A phenylalanine on the target, an S100 protein, meets two aromatic rings of the binder at once. It belongs to a largely nonpolar, helical surface bordered by acidic residues, against which the 69-residue minibinder lays two helices.

Target sequence: MNLQTAMMTIIGVFRKNAGQDKTLNKAELKTLLEAEFQGLLGNAKDKNVIDELFKELDQDGNGSVDFTEFVTMVAALSVAINGMG

Starting binder sequence: SRKKLRKKLIKKELLENLDFLAKFVLIYDKIYNGEDSEESDEARIARIKRKMRGRIDKAVDAAVNIFFN

The predicted pose of the binder on its target:
Amino acid sequence: MNLQTAMMTIIGVFRKNAGQDKTLNKAELKTLLEAEFQGLLGNAKDKNVIDELFKELDQDGNGSVDFTEFVTMVAALSVAINGMG
Amino acid sequence: SRKKLRKKLIKKELLENLDFLAKFVLIYDKIYNGEDSEESDEARIARIKRKMRGRIDKAVDAAVNIFFN
């Protein structure tokens, strides 16, 4: 898989789950994470992982996460997982 | 603590790659918000980077809490 295909896949996954306002609400984020990151979340220490993640990302309290926030989160998760070795 | 060190290392890696991440978001922005002639690519990248910097600590906290708490 080349870089361009990987990037378009990430964009597609976000758009598939985002609402008409091009953001993810909590339920949509949950669906995305369960569908795409299920194996990765199996090492999580907290049963409420999705709730905690959404709370940390929804800093303005409007109930939604845009693409910029999503990319920041995915990058942080990816670096954290790489550190697990 | 080890948790604080992990947060610092993850944040450092994100900041080192911030320009790449912002350019990736720019591609999304152009596809779905159009090529607006009133804002240059450089201005869009700066705006995206500013937002990412404002979110980075919370994203790192969340990632560490999920995998290392």

All structures and binding effects here are computed predictions, not experimental measurements. That phenylalanine is target Phe67, distinct from the binder's own Phe67. Each step edits the best binder so far, called the parent sequence.

## Step 1: Positions 6 and 28

What follows from threonine in place of Arg6 and methionine in place of Tyr28?

Result: Predicted binding is greatly reduced. Binder Tyr28 lies against target Ile11, Phe14 and Phe67, whereas Arg6 only grazes target Gly83. Losing the ring is the likelier cause, though the variant cannot be placed reliably.

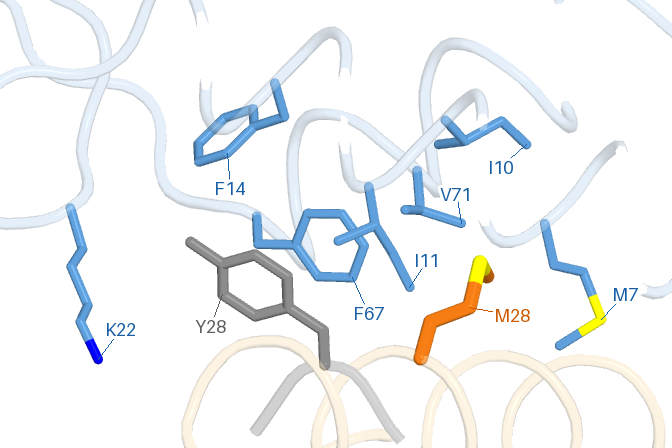
Methionine (new, orange) in place of Tyr28 (old, gray), with target Ile11, Phe14 and Phe67 (blue). Here and below, any dashes link polar atoms that lie close in one sampled model; the discussion ignores those that don't recur across predictions.

## Step 2: Positions 28, 63, 67 and 69

What about arginine in place of both Tyr28 and Ala63, isoleucine in place of Phe67 and glutamate in place of Asn69?

Result: Predicted affinity decreases sharply, and no dependable arrangement emerges. Both arginines plausibly bring charge into nonpolar surroundings, since binder Ala63 faces target Ala76 and Leu77.

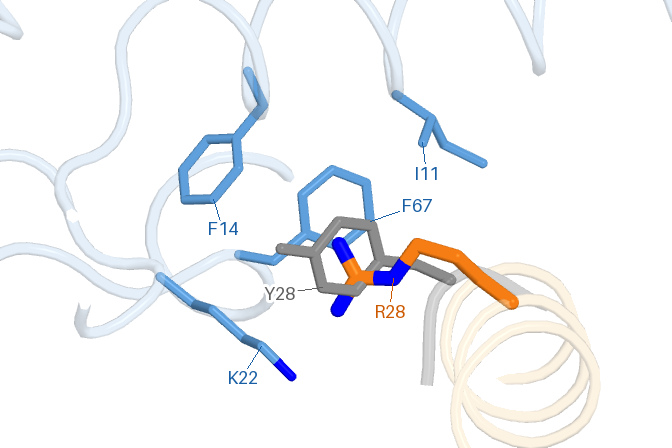
Arginine in place of Tyr28, overlaid on the parent's pose near target Ile11, Phe14 and Phe67.

## Step 3: Positions 14, 51 and 68

How does the binder fare with isoleucine in place of Leu14, arginine in place of Lys51 and histidine in place of Phe68?

Result: Predicted binding is essentially unchanged, and the parent sequence stays. Ile14 still meets target Ala75 and Ala76, and Arg51 preserves the salt bridge to target Asp66. His68 gives up target Ala80, Gly83 and Met84, suggesting these contacts are dispensable here.

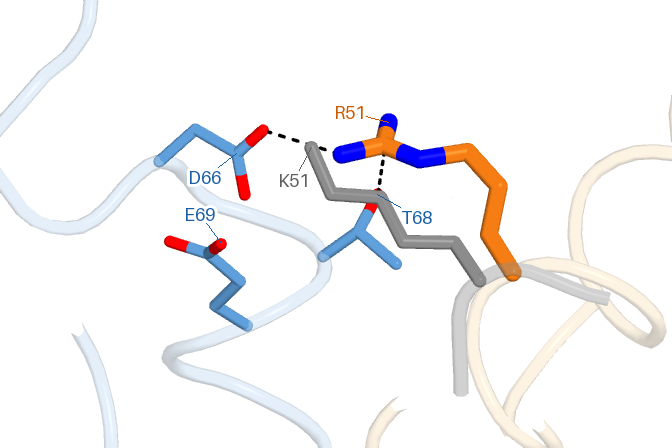
Arginine in place of Lys51, with target Asp66, Thr68 and Glu69.

## Step 4: Positions 27, 28, 51 and 68

What happens with serine in place of Ile27, leucine in place of Tyr28, arginine in place of Lys51 and valine in place of Phe68?

Result: Predicted affinity is lower. Leu28 misses target Phe14, binder Phe24 loses target Ile10 and Phe67, and Ser27 and Val68 make no lasting contact. Since step 3 tolerates edits at 51 and 68, suspicion falls on 27 and 28.

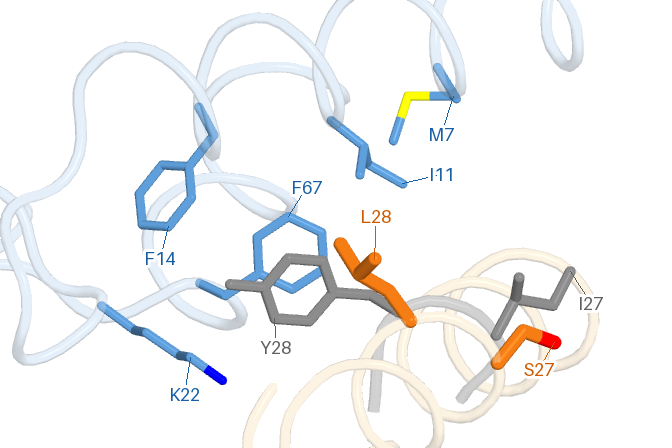
Leucine in place of Tyr28 and serine in place of Ile27, with target Ile11, Phe14 and Phe67.

## Step 5: Positions 51, 52 and 66

What comes of tyrosine in place of Lys51, aspartate in place of Met52 and asparagine in place of Ile66?

Result: The combination is predicted to destabilize the complex. The salt bridge to target Asp66 becomes a hydrogen bond, Asp52 loses target Val71, and Asn66 loses target Ala44 and Val49. A new hydrogen bond to target Glu56 apparently cannot compensate.

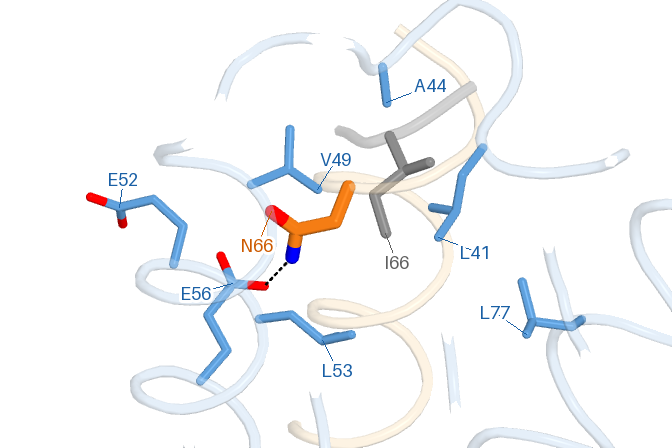
Asparagine in place of Ile66, with target Val49, Leu53 and Glu56.

## Step 6: Positions 51, 58, 61 and 67

What about arginine in place of each of Lys51, Lys58 and Asp61, with valine in place of Phe67?

Result: Predicted binding is improved, and this becomes the parent sequence. Arg61 forms a salt bridge with target Glu56, which aspartate would tend to repel, and binder Arg55 gains one with target Asp60. Val67 keeps target Ile81 and Met84 while trading Leu40 for Ala80. Better charge matching may contribute, but no edit is isolated.

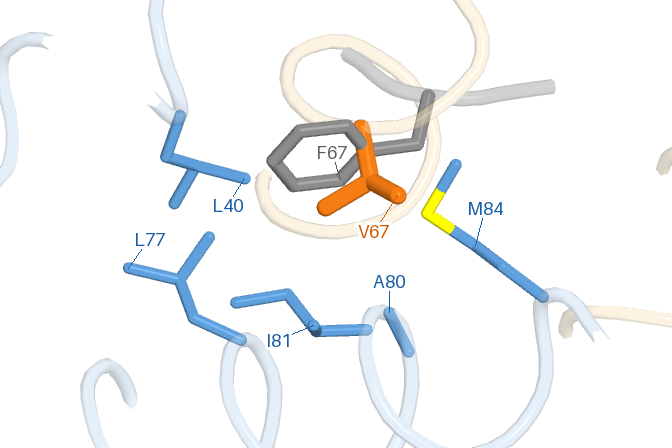
Valine in place of binder Phe67, with target Leu40, Ala80, Ile81 and Met84.

## Step 7: Positions 25, 55 and 66

What follows from isoleucine in place of Val25, tyrosine in place of Arg55 and arginine in place of Ile66?

Result: Predicted affinity decreases. Ile25 keeps the same partners, but Tyr55 forfeits salt bridges to target Asp60 and Glu69, and Arg66 loses target Leu40 and Leu53. Either loss could be responsible.

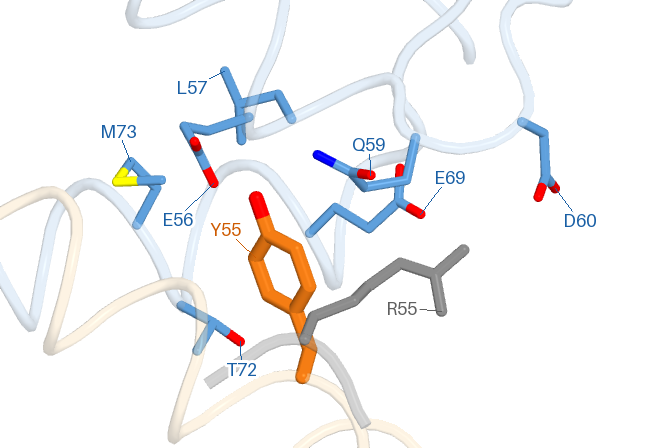
Tyrosine in place of Arg55, with target Leu57, Asp60, Glu69 and Thr72.

## Step 8: Positions 48 and 54

What do leucine in place of Ile48 and alanine in place of Gly54 do?

Result: Predicted binding is about the same, so neither is kept. Before and after, these positions only brush target Thr68 and Gln59, respectively.

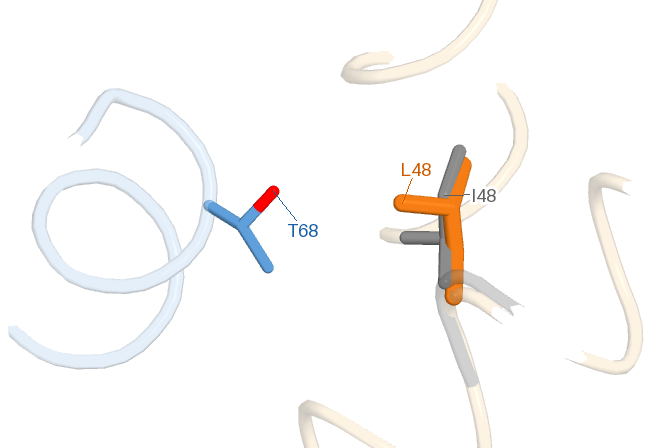
Leucine in place of Ile48, with target Thr68.

## Step 9: Positions 20, 25, 62 and 63

What happens with valine in place of Phe20, tyrosine in place of Val25 and methionine in place of both Ala62 and Ala63?

Result: Predicted affinity is far lower, with no trustworthy placement. In the parent sequence, Val25 sits against target Phe67, Thr68 and Val71, and Ala63 against target Ala76 and Leu77. Larger side chains may not fit.

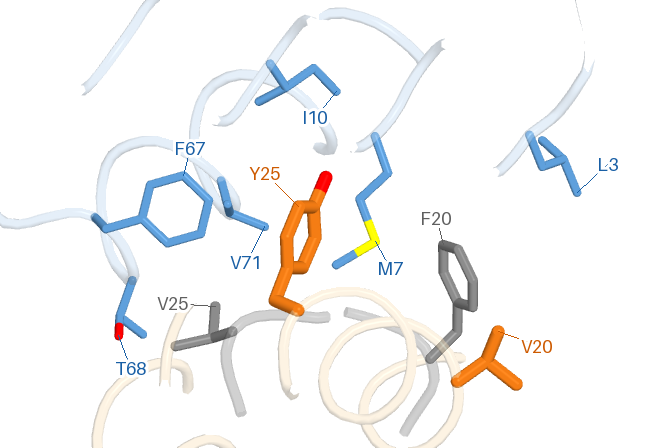
Tyrosine in place of Val25 and valine in place of Phe20, with target Leu3, Phe67 and Val71.

## Step 10: Positions 25, 55 and 61

What comes of threonine in place of Val25, alanine in place of Arg55 and aspartate in place of Arg61?

Result: Predicted binding is reduced. Thr25 loses target Val71, while the other edits remove salt bridges to target Glu56, Asp60 and Glu69. This fits a preference for positive charge opposite the acidic border.

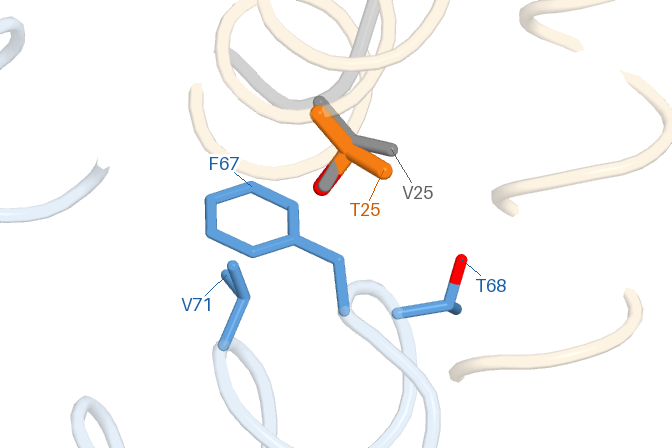
Threonine in place of Val25, with target Phe67, Thr68 and Val71.

## Step 11: Positions 28, 51, 58 and 61

What about leucine in place of both Tyr28 and Arg51, alanine in place of Arg58 and isoleucine in place of Arg61?

Result: These edits are predicted to destabilize the complex. All still touch the target, but the salt bridges to its Asp66 and Glu56 disappear, and Leu28 misses target Phe14 and Arg15. Nonpolar contact seems an inadequate substitute.

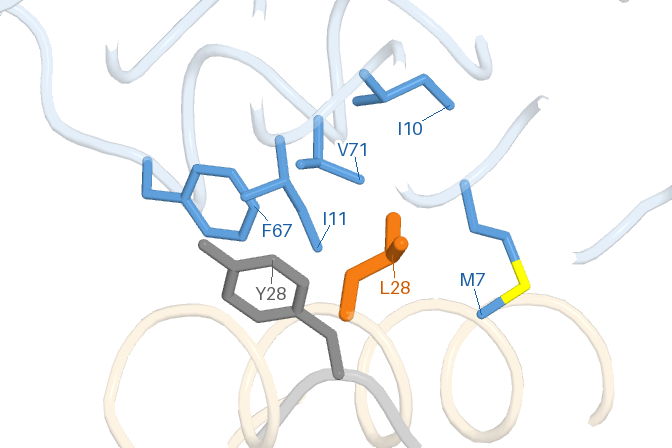
Leucine in place of Tyr28, with the parent overlaid on the new pose near target Met7, Ile11 and Phe67.

## Step 12: Positions 24, 28, 52 and 60

What follows from leucine in place of Phe24, phenylalanine in place of Tyr28, glycine in place of Met52 and isoleucine in place of Val60?

Result: Predicted affinity decreases steeply, leaving the binder's position uncertain. Leucine may not fill the space of Phe24, which spans target Met7, Ile10, Ile11, Phe67 and Val71. Glycine removes a contacting side chain and may loosen its helix.

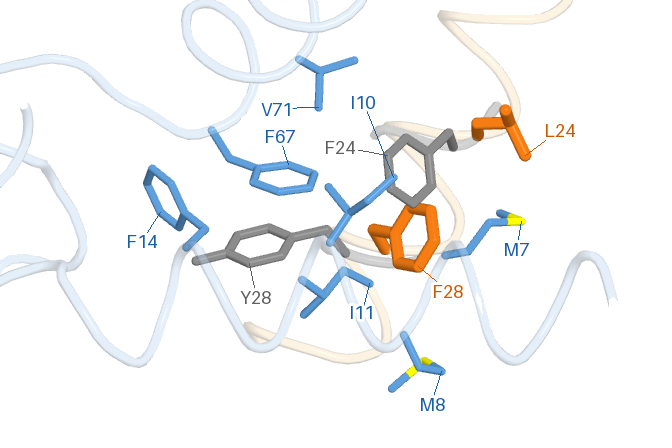
Leucine in place of Phe24 and phenylalanine in place of Tyr28, overlaid on the parent's pose near target Ile11 and Phe67.

## Step 13: Positions 20, 21, 25 and 28

What happens with glutamate in place of Phe20, arginine in place of Leu21, alanine in place of Val25 and isoleucine in place of Tyr28?

Result: Predicted binding is severely reduced, and no reliable complex is modelled. Phe20 ordinarily covers target Leu3, and Leu21 covers target Val71 and Ala75. Charges probably suit these spots poorly, and the other edits shrink contacting side chains.

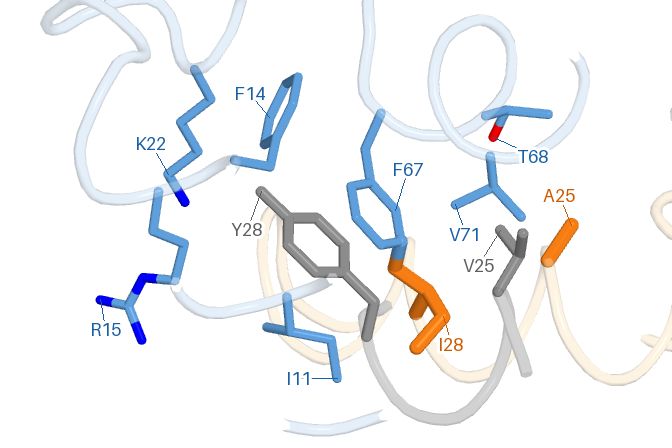
Isoleucine in place of Tyr28 and alanine in place of Val25, with target Phe14, Phe67 and Val71.

## Step 14: Positions 27 and 66

What do phenylalanine in place of Ile27 and leucine in place of Ile66 do?

Result: Predicted affinity increases, and both edits join the parent sequence. Ile27 only skims target Met7, whereas Phe27 rests on target Met8 and Ile11. Leu66 keeps target Leu40 and Leu77 but loses Leu53. The ring's wider nonpolar coverage is a plausible explanation, though untested alone.

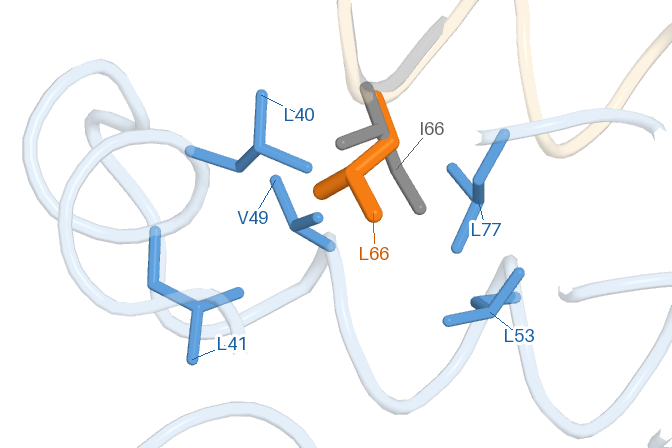
Leucine in place of Ile66, with target Leu40, Leu53 and Leu77.

## Step 15: Positions 10, 25, 51 and 68

What comes of phenylalanine in place of Ile10, leucine in place of both Val25 and Phe68, and asparagine in place of Arg51?

Result: Predicted affinity is much lower. Asn51 loses target Asp66, Thr68 and Glu69, Phe10 trades target Ala76 for Gly83, and Leu68 loses target Ala80. Leu25 keeps its partners, but binder Tyr28 leaves target Phe14, so added bulk may compound the lost salt bridges.

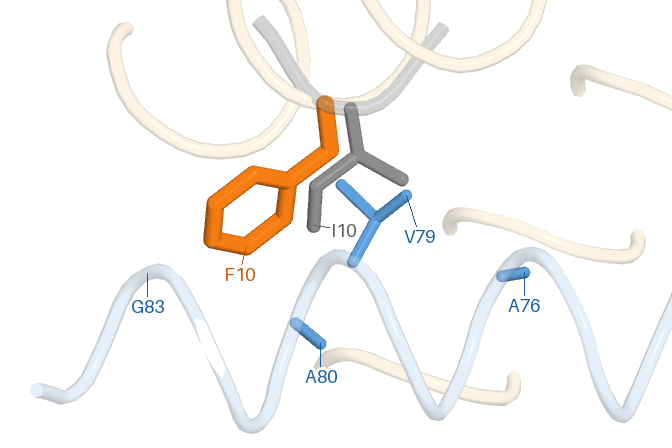
Phenylalanine in place of Ile10, with target Ala76, Val79, Ala80 and Gly83.

## Step 16: Positions 9, 13 and 45

How does the binder fare with arginine in place of Leu9 and valine in place of both Glu13 and Ile45?

Result: The edits are predicted to stabilize the complex and are carried forward. Val13 touches target Val79, as glutamate does, and positions 9 and 45 remain without steady partners. Valine may suit that nonpolar neighbor, but the contacts do not explain the gain.

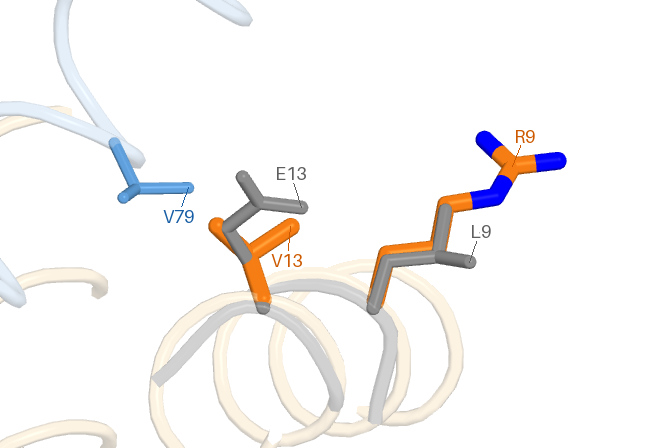
Valine in place of Glu13 and arginine in place of Leu9, with target Val79.

## Step 17: Positions 13 and 67

What about glutamate in place of Val13 and phenylalanine in place of Val67?

Result: Predicted binding is reduced, so both valines stay. Glu13 still meets target Val79. Binder Phe67 reaches target Leu77, while binder Leu66 loses target Leu40 and Leu77, perhaps through crowding. Either reversal could carry the cost.

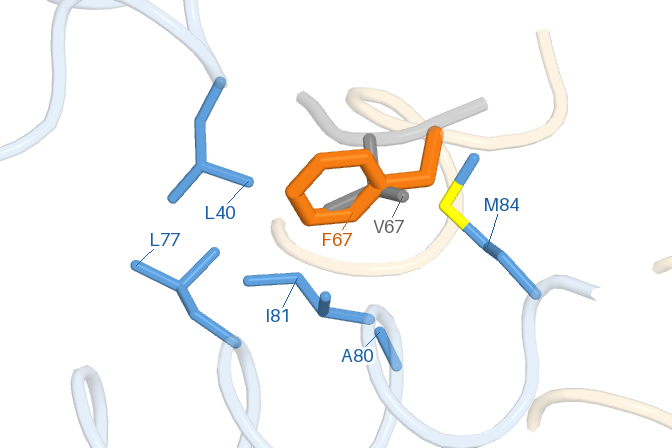
Phenylalanine in place of Val67, with target Leu40, Leu77, Ile81 and Met84.

## What the predictions favor

The best design combines steps 6, 14 and 16, and its predicted affinity is far higher than the starting binder's.

Final binder sequence: SRKKLRKKRIKKVLLENLDFLAKFVLFYDKIYNGEDSEESDEARVARIKRRMRGRIDRAVRAAVNLVFN

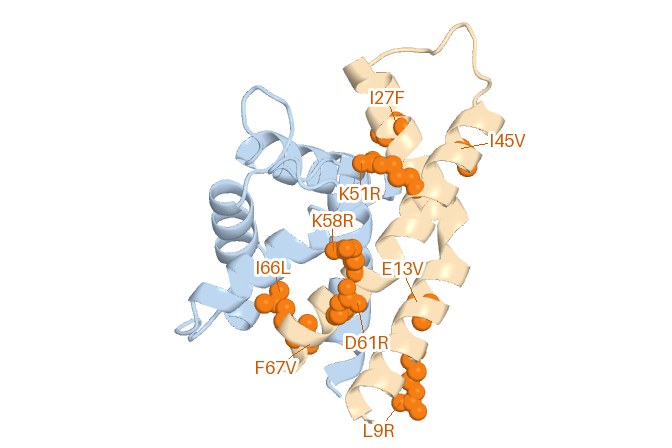
The final complex, with the target pale blue, the binder pale orange and side chains that differ from the start as orange spheres.

Because edits come in groups, preferences at single positions are inferences. On the binder's first helix, the predictions favor aromatic Phe24, Phe27 and Tyr28 over the patch around target Ile11, supported by nonpolar Leu21 and compact Val25. On the second, they favor positive charge at 51, 55, 58 and 61, facing target Glu56, Asp60, Asp66 and Glu69, together with nonpolar Met52, small Ala63, and aliphatic Leu66 and Val67.

They disfavor replacing binder Tyr28 or Val25, enlarging Ala63, stripping away the salt bridges, and putting polar or charged side chains at nonpolar contact positions such as 21, 52 and 66.